The target was a DUF2384 domain-containing protein from Alphaproteobacteria: MQRADLVAAGGTYDLSEVRELFGAISRQAIDKKARDGSLLAVPGPGNSRRYPTLQFSDDGSLVQGLRQVRAALPTTDPWAVLNFLVNPDPRLGGRAPIALLHGGEVAIVVEAAKRMGEQGA

The starting binder was a nanobody (VHH): QVQLVESGGGLVRPGGSLRLSCAASGSISSMIIVGWYRQAPGKQRELVARITRKDNAKYADSVKGRFTISRDNAKNAVYLQMNSLKPEDTAVYYCNALGSRDSAERYWGQGTQVTVSS

This is the structural model for those sequences.
Amino acid sequence: MQRADLVAAGGTYDLSEVRELFGAISRQAIDKKARDGSLLAVPGPGNSRRYPTLQFSDDGSLVQGLRQVRAALPTTDPWAVLNFLVNPDPRLGGRAPIALLHGGEVAIVVEAAKRMGEQGA
Amino acid sequence: QVQLVESGGGLVRPGGSLRLSCAASGSISSMIIVGWYRQAPGKQRELVARITRKDNAKYADSVKGRFTISRDNAKNAVYLQMNSLKPEDTAVYYCNALGSRDSAERYWGQGTQVTVSS
């Protein structure tokens, strides 16, 4: 799955939209979430930051466990993180990691993320 | 595509009330947030109120306690009840919706004028 296809298919929010989802918190608070890995940001047009929509639940809340998953992955590249989250994984019974995170199944997704580096080696 | 059409604007005296309605052509229940923005002449558009799919409402400080946002998924509509109106509330009011994870598009209505004047 190519980078452009991932963004176009899943969509992204801009900063103002993410601030609305969180209830109008500061830009600094959003930046902190992005730095600590709990919120995934990708590059957008004109050096903007875009926030993939898949990390938000239907009620607008941010998915739990993303920081732990990102710490377990062999890469910090946000596009590689996004690609891991959206693709069905045989270690997860053909389920996408992001769907399991929304279901609260953080530990098994973290384990799959760790094993991604082992098989790539 | 979702189209949003506002109605209910008009001229009202200070202290009066108006109810804005926003009719949607597509399913509003699939929107992660729906809300109202306003723009007064010479000012930037500002958030007035928004409501999430779980009915969590947030309001601008300037309207808290006077305005109430609601939605009716069965009627595919969003409402803004505006009480105790002040001249400072004079603006064009825009309905807005933000799509959920799989259809993250932002939709705007054409706007409806609210004028609070004696």
């Amino acid at each position: 799955m190519q980078r452009a296809d991932l963004v176009a298919a899943g969509g992204t929010y801009d900063l103002s939209e993410v601030r609305e989802l969180f209830g109008a918190i500061s830009r600094q608070a959003i930046d902190k979430k992005a730095r600590d890995g709990s919120l995934l940001a990708v590059p957008g047009p004109g050096n903007s930051r875009r926030y993939p929509t898949l990390q938000f639940s239907d009620d607008g809340s941010l998915v739990q466990g993303l920081r732990q998953v990102r710490a377990a992955l062999p890469t910090t590249d946000p596009w590689a993180v996004l690609n891991f989250l959206v693709n069905p994984d045989p270690r997860l019974g053909g389920r996408a990691p992001i769907a399991l995170l929304h279901g609260g199944e953080v530990a098994i997704v973290v384990e799959a993320a760790k094993r991604m580096g082992e098989q790539g080696a | 595509q979702v189209q949003l059409v506002e109605s209910g604007g008009g001229l009202v005296r200070p202290g009066g009330s108006l109810r804005l309605s926003c009719a949607a052509s597509g399913s509003i229940s699939s929107m992660i947030i729906v809300g109202w923005y306003r723009q007064a002449p010479g000012k930037q558009r500002e958030l007035v109120a928004r409501i999430t799919r779980k009915d969590n409402a947030k309001y601008a400080d300037s309207v808290k306690g006077r305005f109430t946002i609601s939605r009716d998924n069965a009627k595919n509509a969003v409402y803004l009840q505006m009480n105790s109106l002040k001249p400072e509330d004079t603006a064009v009011y825009y309905c807005n919706a933000l799509g959920s994870r799989d259809s993250a598009e932002r939709y705007w209505g054409q706007g409806t004028q609210v004028t609070v004047s004696s």

The site combined a helix carrying the target's Glu17, Glu20 and Leu21 with loops carrying Tyr13 and the acidic pair Asp58 and Asp59. All three binder CDRs reached it, and framework Tyr37 hydrogen-bonded to the target's Glu20. Numbering is sequential along each chain rather than by an antibody scheme. Every structure and binding effect here was computed, not measured.

The first mutant combined R53Y in CDR2 with S100D in CDR3, and its predicted affinity was lower than that of the starting sequence, the initial working design. The binder's Arg53 had formed a salt bridge with the target's Asp58, while Ser100 only grazed the target's Tyr13. Removing a positive charge and adding a negative one may have suited this acidic site poorly, but no reliable pose emerged to check.

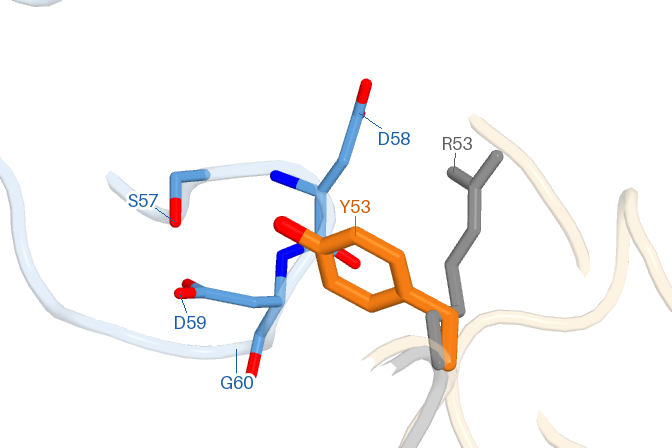
R53Y laid onto the earlier design's pose near target Asp58 and Asp59, with the old side chain gray, the new one orange and target residues blue. Here and below, any dashes link polar atoms that lie close in one sampled model; the text follows the consensus of the predictions, so the two can differ.

I33T, R53Q and L98A together lowered predicted affinity. The binder's Ile33 had rested on target Glu20 and Leu21, and its Leu98 on target Tyr13 and Glu17. Shrinking both plausibly cost hydrophobic packing, and glutamine could not keep the salt bridge at binder position 53. The mutant's placement was too uncertain to separate these effects.

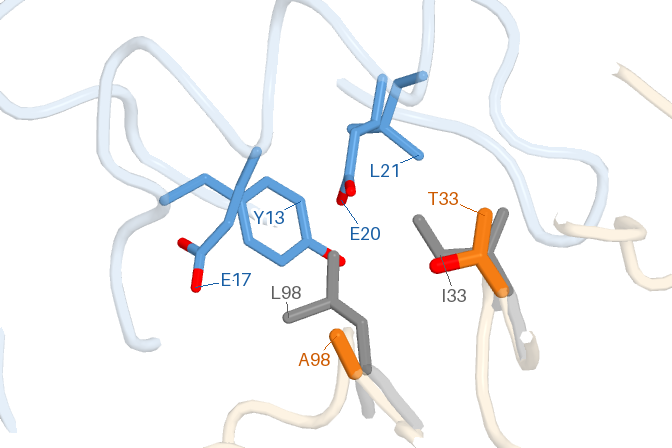
I33T and L98A laid onto the earlier design's pose, with target Tyr13, Glu17, Glu20 and Leu21.

With I33D, S100Y and R101M, predicted affinity was lower, and the binding geometry was unresolved. The binder's Arg101 had paired with target Asp58, packed against Thr53 and Leu54, and hydrogen-bonded to the Phe56 backbone. Methionine lacks the charged group for such polar contacts, and an aspartate at binder position 33 would probably face the like-charged target Glu20.

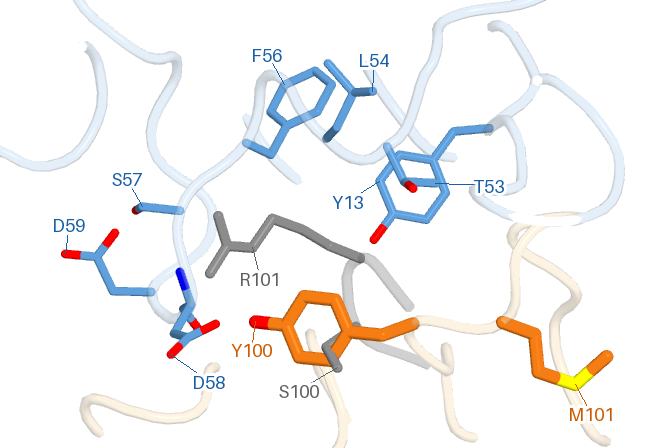
R101M and S100Y laid onto the earlier design's pose, with target Tyr13, Thr53, Leu54 and Asp58.

M31F in CDR1 left predicted affinity essentially unchanged. Neither methionine nor phenylalanine kept steady contact with the target, so the ring apparently had nothing to add. The starting sequence remained the working design.

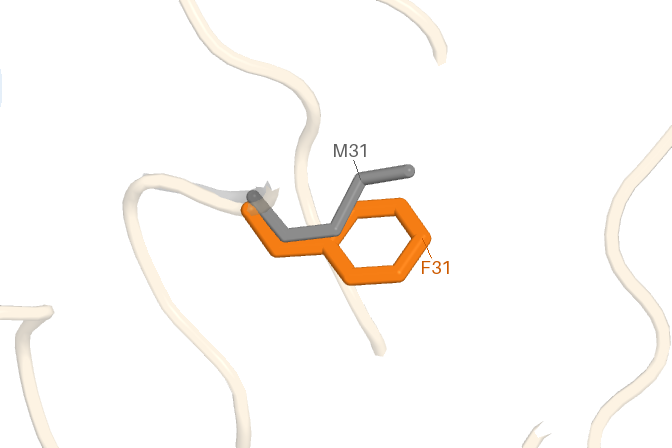
M31F, with no target residue close enough to be drawn.

The next mutant carried I33L, R53G and K58I, and predicted affinity was higher. The binder's Leu33 and Ile58 kept their predecessors' packing, on target Glu20 and Leu21 and on target Gly23, respectively. Gly53 gave up the salt bridge to target Asp58 and only brushed Asp59, so that charge pair was evidently dispensable here. Meanwhile, the binder's Arg50 traded a hydrogen bond to the backbone of target Glu20 for a salt bridge with its side chain, and binder Ile32 reached target Tyr13. No one swap could be credited, and all three entered the working design.

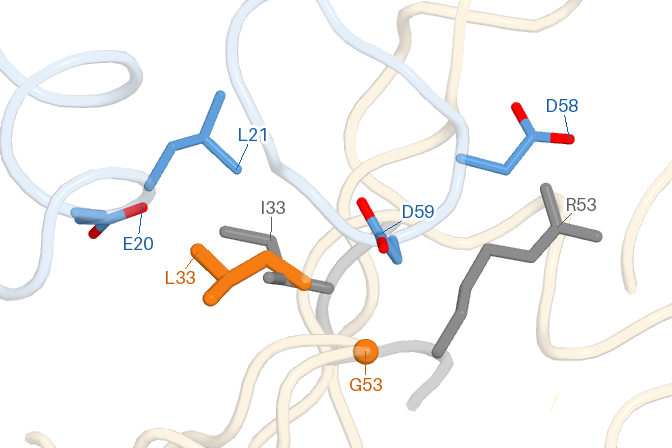
I33L and R53G with target Glu20, Leu21, Asp58 and Asp59.

M31F, I32V and V34M, all in CDR1, raised predicted affinity and were carried forward. The binder's Val32 stayed on target Leu21 and Gly60 but exchanged Tyr13 for Asp58. Phe31 just reached that same aspartate, Met34 made no steady contact, and binder Lys54 lost contacts with target Asp59 and Ser61. These changes did not clearly explain the gain, though a shift in loop shape was possible.

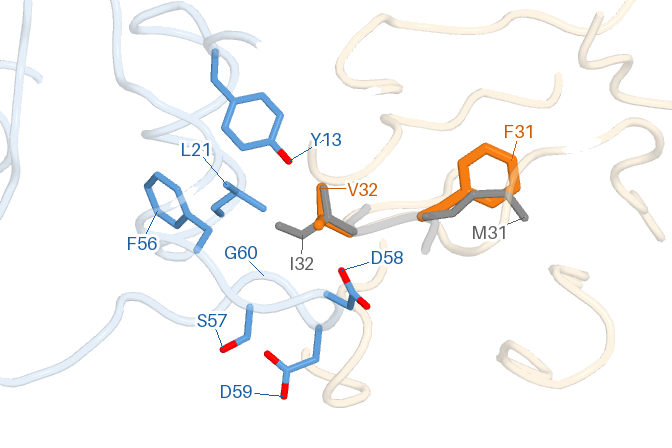
I32V and M31F with target Tyr13, Leu21, Asp58 and Gly60.

R106N in CDR3 gave a much lower predicted affinity. The binder's Arg106 had formed a salt bridge with target Glu20, whereas the short, neutral asparagine scarcely reached Glu17. A new contact between binder Ile58 and target Glu20 did not compensate. As a lone swap, this was good evidence that the position needed arginine's reach or charge.

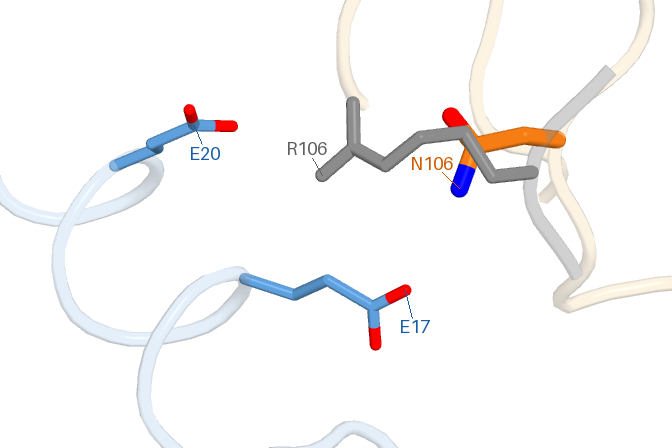
R106N with target Glu17 and Glu20.

Predicted affinity was far lower for L98I with S100F. The binder's Ile98 still lay against target Tyr13 and Glu17. Ser100 had by now been hydrogen-bonding to target Asp58, and phenylalanine packed on Ser57 and Asp58 without that bond. Binder Ile58 also left target Gly23. Covering a carboxylate with a nonpolar ring may have been costly, as may the altered branching at binder position 98.

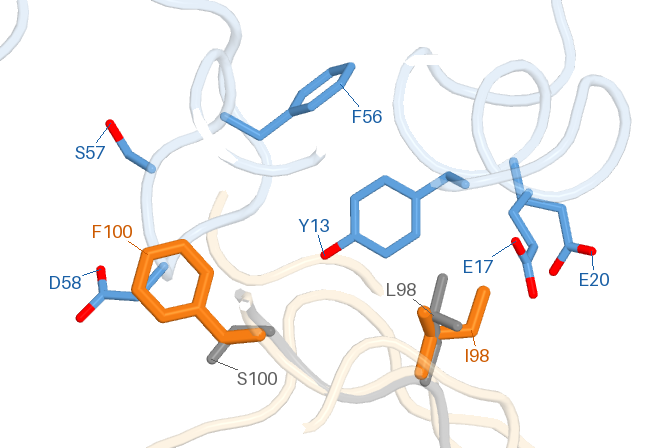
S100F and L98I with target Tyr13, Glu17, Ser57 and Asp58.

D102F in CDR3 produced a higher predicted affinity. The binder's aspartate had hardly met target Gly10, but phenylalanine packed on Ala9 and Gly10 and made a backbone-to-backbone hydrogen bond with Gly10. Its neighbour Arg101 gained a hydrogen bond to the target's Ala9 backbone and packing on Gly10 and Thr53. Such small target residues leave the main chain exposed, which likely let a flat ring settle against it. The working design took on Phe102.

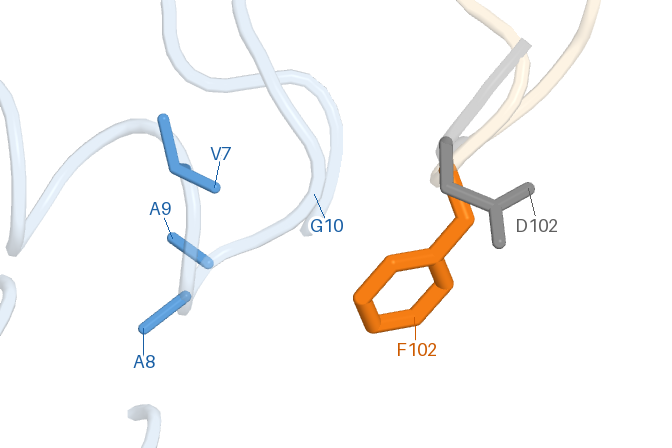
D102F with target Val7, Ala8, Ala9 and Gly10.

For L33F, predicted affinity was much lower, and no dependable pose was found. The binder's Leu33 had fitted against target Glu20 and Leu21, as isoleucine had before it. The larger, rigid ring probably did not fit the space beside that helix.

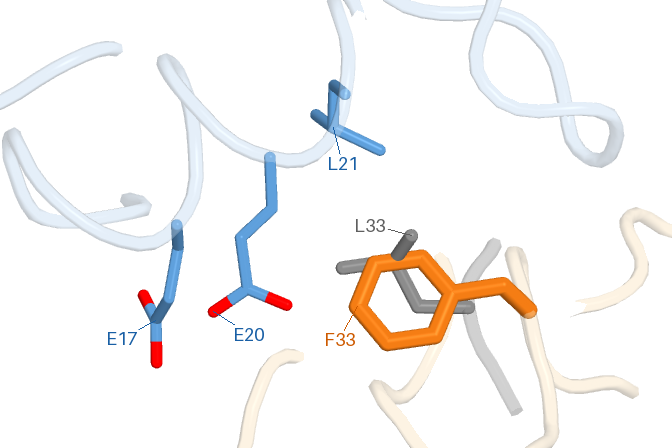
L33F with target Glu17, Glu20 and Leu21.

The combination of G53F, F102A and R106M lowered predicted affinity sharply and left the complex poorly defined. The binder's Gly53 had come to share a backbone hydrogen bond with target Asp59, a close approach that a ring could obstruct. The other swaps removed the ring lying on target Ala9 and Gly10 and the charge paired with target Glu20. Any of these could have contributed.

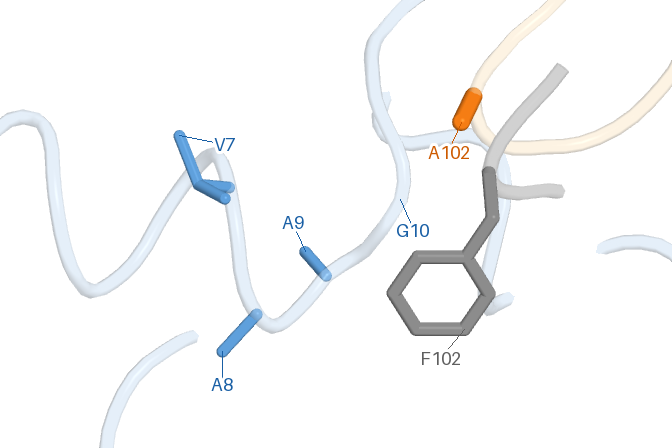
F102A with target Val7, Ala8, Ala9 and Gly10.

F102W made little difference to predicted affinity. Tryptophan preserved the packing on target Ala9 and Gly10 and the backbone bond to Gly10, and it extended to Ala8. The patch seemed to accept a larger ring without rewarding it, and the working design kept phenylalanine.

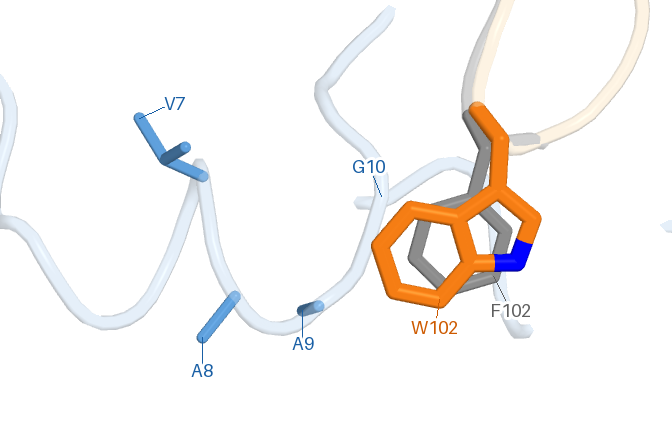
F102W with target Val7, Ala8, Ala9 and Gly10.

S30M, G99N and F102K came next, with a far lower predicted affinity. The binder's Met30 touched target Asp58 as serine had. Asn99, however, lost glycine's backbone hydrogen bond to target Tyr13, and Lys102 kept only a faint contact with target Gly10. Binder Arg101 withdrew from target Ala9 and Gly10 and returned to its salt bridge with Asp58. CDR3 appeared to have lost its close backbone fit at two points.

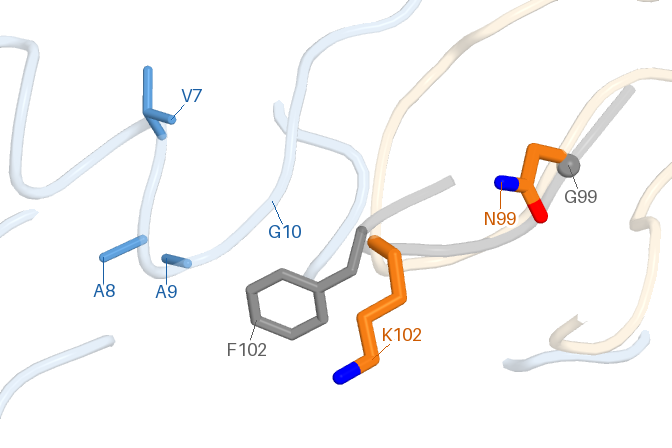
F102K and G99N with target Val7, Ala8, Ala9 and Gly10.

Pairing R101S with R106K left predicted affinity much lower, with no trustworthy pose. The binder's Arg101 had bonded to the target's Ala9 backbone while packing on Gly10, Thr53 and Leu54, a span too long for serine. Lys106 kept a positive charge, but whether it could replace arginine against target Glu20 was not tested separately.

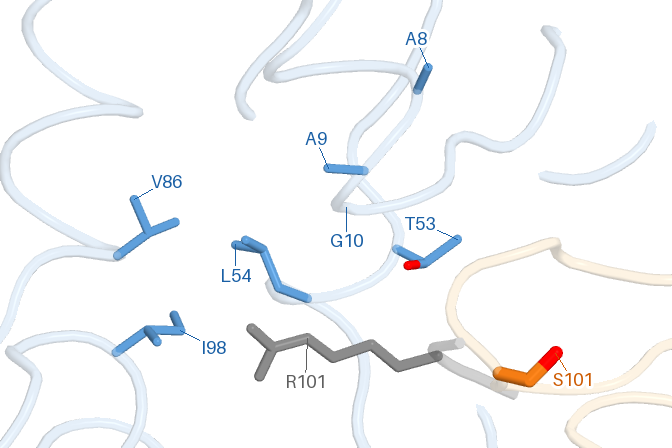
R101S with target Ala9, Gly10, Thr53 and Leu54.

Predicted affinity stayed about level with I58T and F102H, and neither was retained. The binder's Thr58 made only light contact with target Gly23. His102 no longer packed on target Ala9 but kept both packing and the backbone bond at Gly10, consistent with a smaller flat ring doing much of phenylalanine's job.

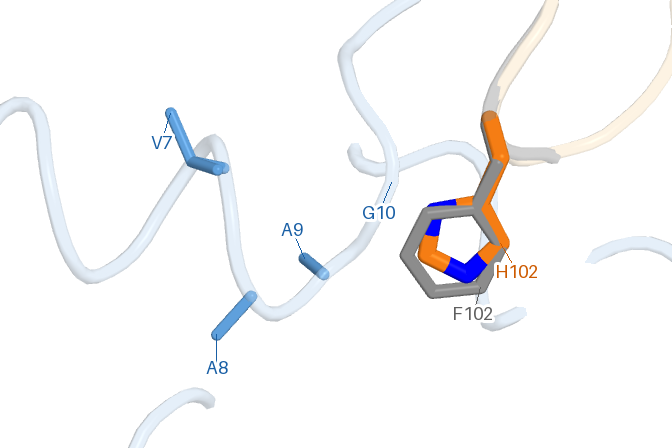
F102H with target Val7, Ala8, Ala9 and Gly10.

A mutant with K54R and I58V in CDR2 had higher predicted affinity. The binder's Lys54 had simply rested on target Asp59, whereas Arg54 added a backbone-to-backbone hydrogen bond there and packing on Ser61. Val58 stayed on target Gly23. Binder Leu33 lost its packing on target Leu21, and Ser100 its packing on target Asp58. A closer fit to the Asp59 loop may have outweighed those losses, though neither swap was isolated. Both joined the working design.

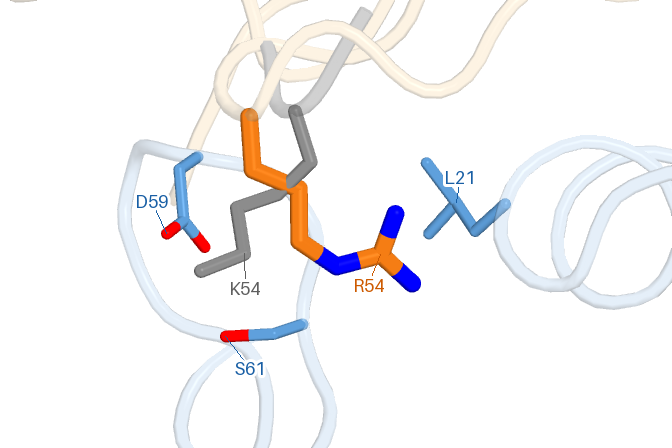
K54R with target Leu21, Asp59 and Ser61.

T52K in CDR2 lowered predicted affinity. The binder's threonine had made little contact, while lysine hydrogen-bonded to the target's Leu21 backbone and packed on Leu21 and Gly60. However, binder Gly53 and Arg54 both lost their backbone bonds to target Asp59. The long side chain seemed to gain its own contacts by displacing more useful ones next door.

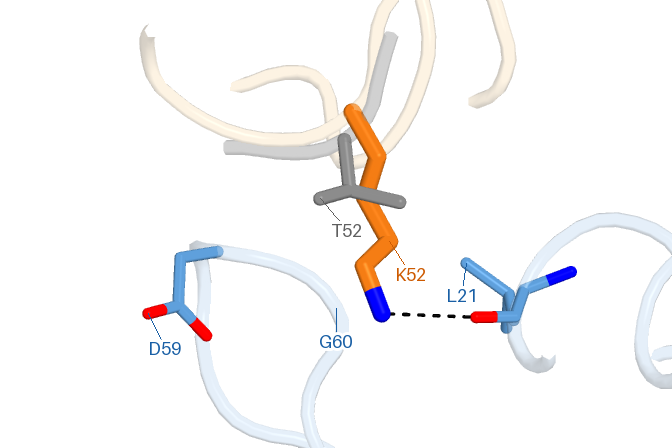
T52K with target Leu21, Asp59 and Gly60.

R54K, V58K and F102D restored three starting residues, and predicted affinity was far lower. The binder's Lys54 lacked the backbone bond to target Asp59 and the contact with Ser61. Lys58 left target Gly23 and merely skimmed Ala24, while Asp102 lost the packing and backbone bond at target Gly10. The drop agreed with the earlier gains without showing which reversal mattered most.

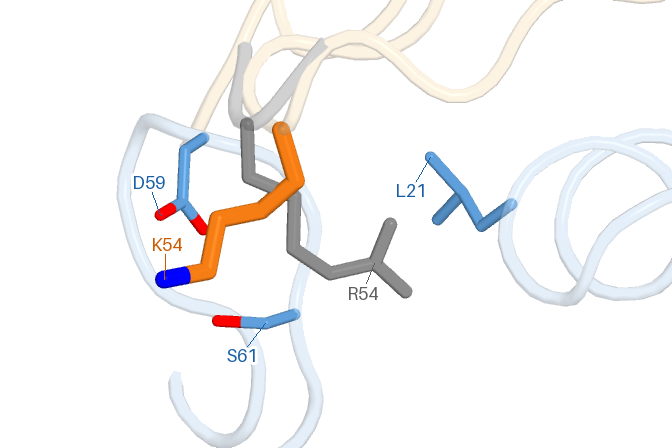
R54K with target Leu21, Asp59 and Ser61.

With L98E, F102Y and A104S, predicted affinity was much lower, and the binder could not be placed with confidence. Its Leu98 and Ala104 had both packed on target Tyr13, and both became more polar, with Glu98 probably close to the like-charged target Glu17. Since other rings had been tolerated at binder position 102, tyrosine was a less likely culprit, though it was not cleared.

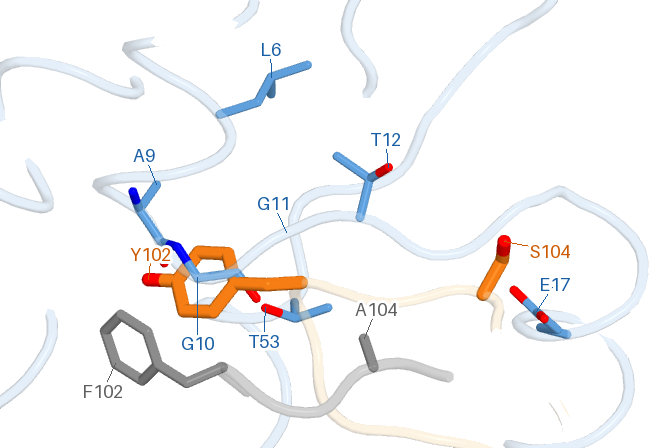
F102Y and A104S laid onto the earlier design's pose, with target Ala9, Gly10, Thr12 and Glu17.

The best design overall carried M31F, I32V, I33L, V34M, R53G, K54R, K58V and D102F. Its predicted affinity was far higher than that of the start, and its interface was modelled with confidence.

Its sequence was: QVQLVESGGGLVRPGGSLRLSCAASGSISSFVLMGWYRQAPGKQRELVARITGRDNAVYADSVKGRFTISRDNAKNAVYLQMNSLKPEDTAVYYCNALGSRFSAERYWGQGTQVTVSS

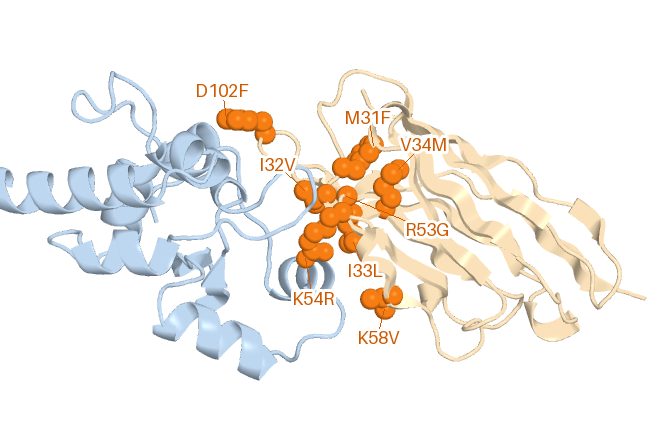
The whole final complex, with the target pale blue, the binder pale orange and side chains that differ from the start as orange spheres.

The predictions favored a binder that surrounded the target's Glu20 with polar partners: salt bridges from Arg50 and Arg106, and a hydrogen bond from Tyr37. Nonpolar packing came from medium-sized binder side chains, with Val32 on target Leu21, Leu33 on Glu20, Val58 on Gly23, and Leu98, joined by the small Ala104, on Tyr13. In CDR3, the preferred arrangement was Gly99 bonded through its backbone to target Tyr13, a long Arg101 reaching the target's Ala9 backbone, and an aromatic ring at binder position 102 lying over target Gly10. At the target's acidic loop, the favored design used a hydrogen bond from Ser30 to Asp58 and backbone bonds from Gly53 and Arg54 to Asp59.

Single swaps argued most directly against a bulky ring at binder position 33, a long side chain such as lysine at 52, aspartate at 102 and a short, neutral residue at 106. Combined swaps suggested, less firmly, avoiding acidic residues at binder positions 33 and 98, rings at 53 and 100, and the loss of Gly99 or Arg101. Extra contacts did not reliably raise predicted affinity, and the predictions favored keeping the salt bridges to target Glu20 and the close backbone pairing on both sides of the site.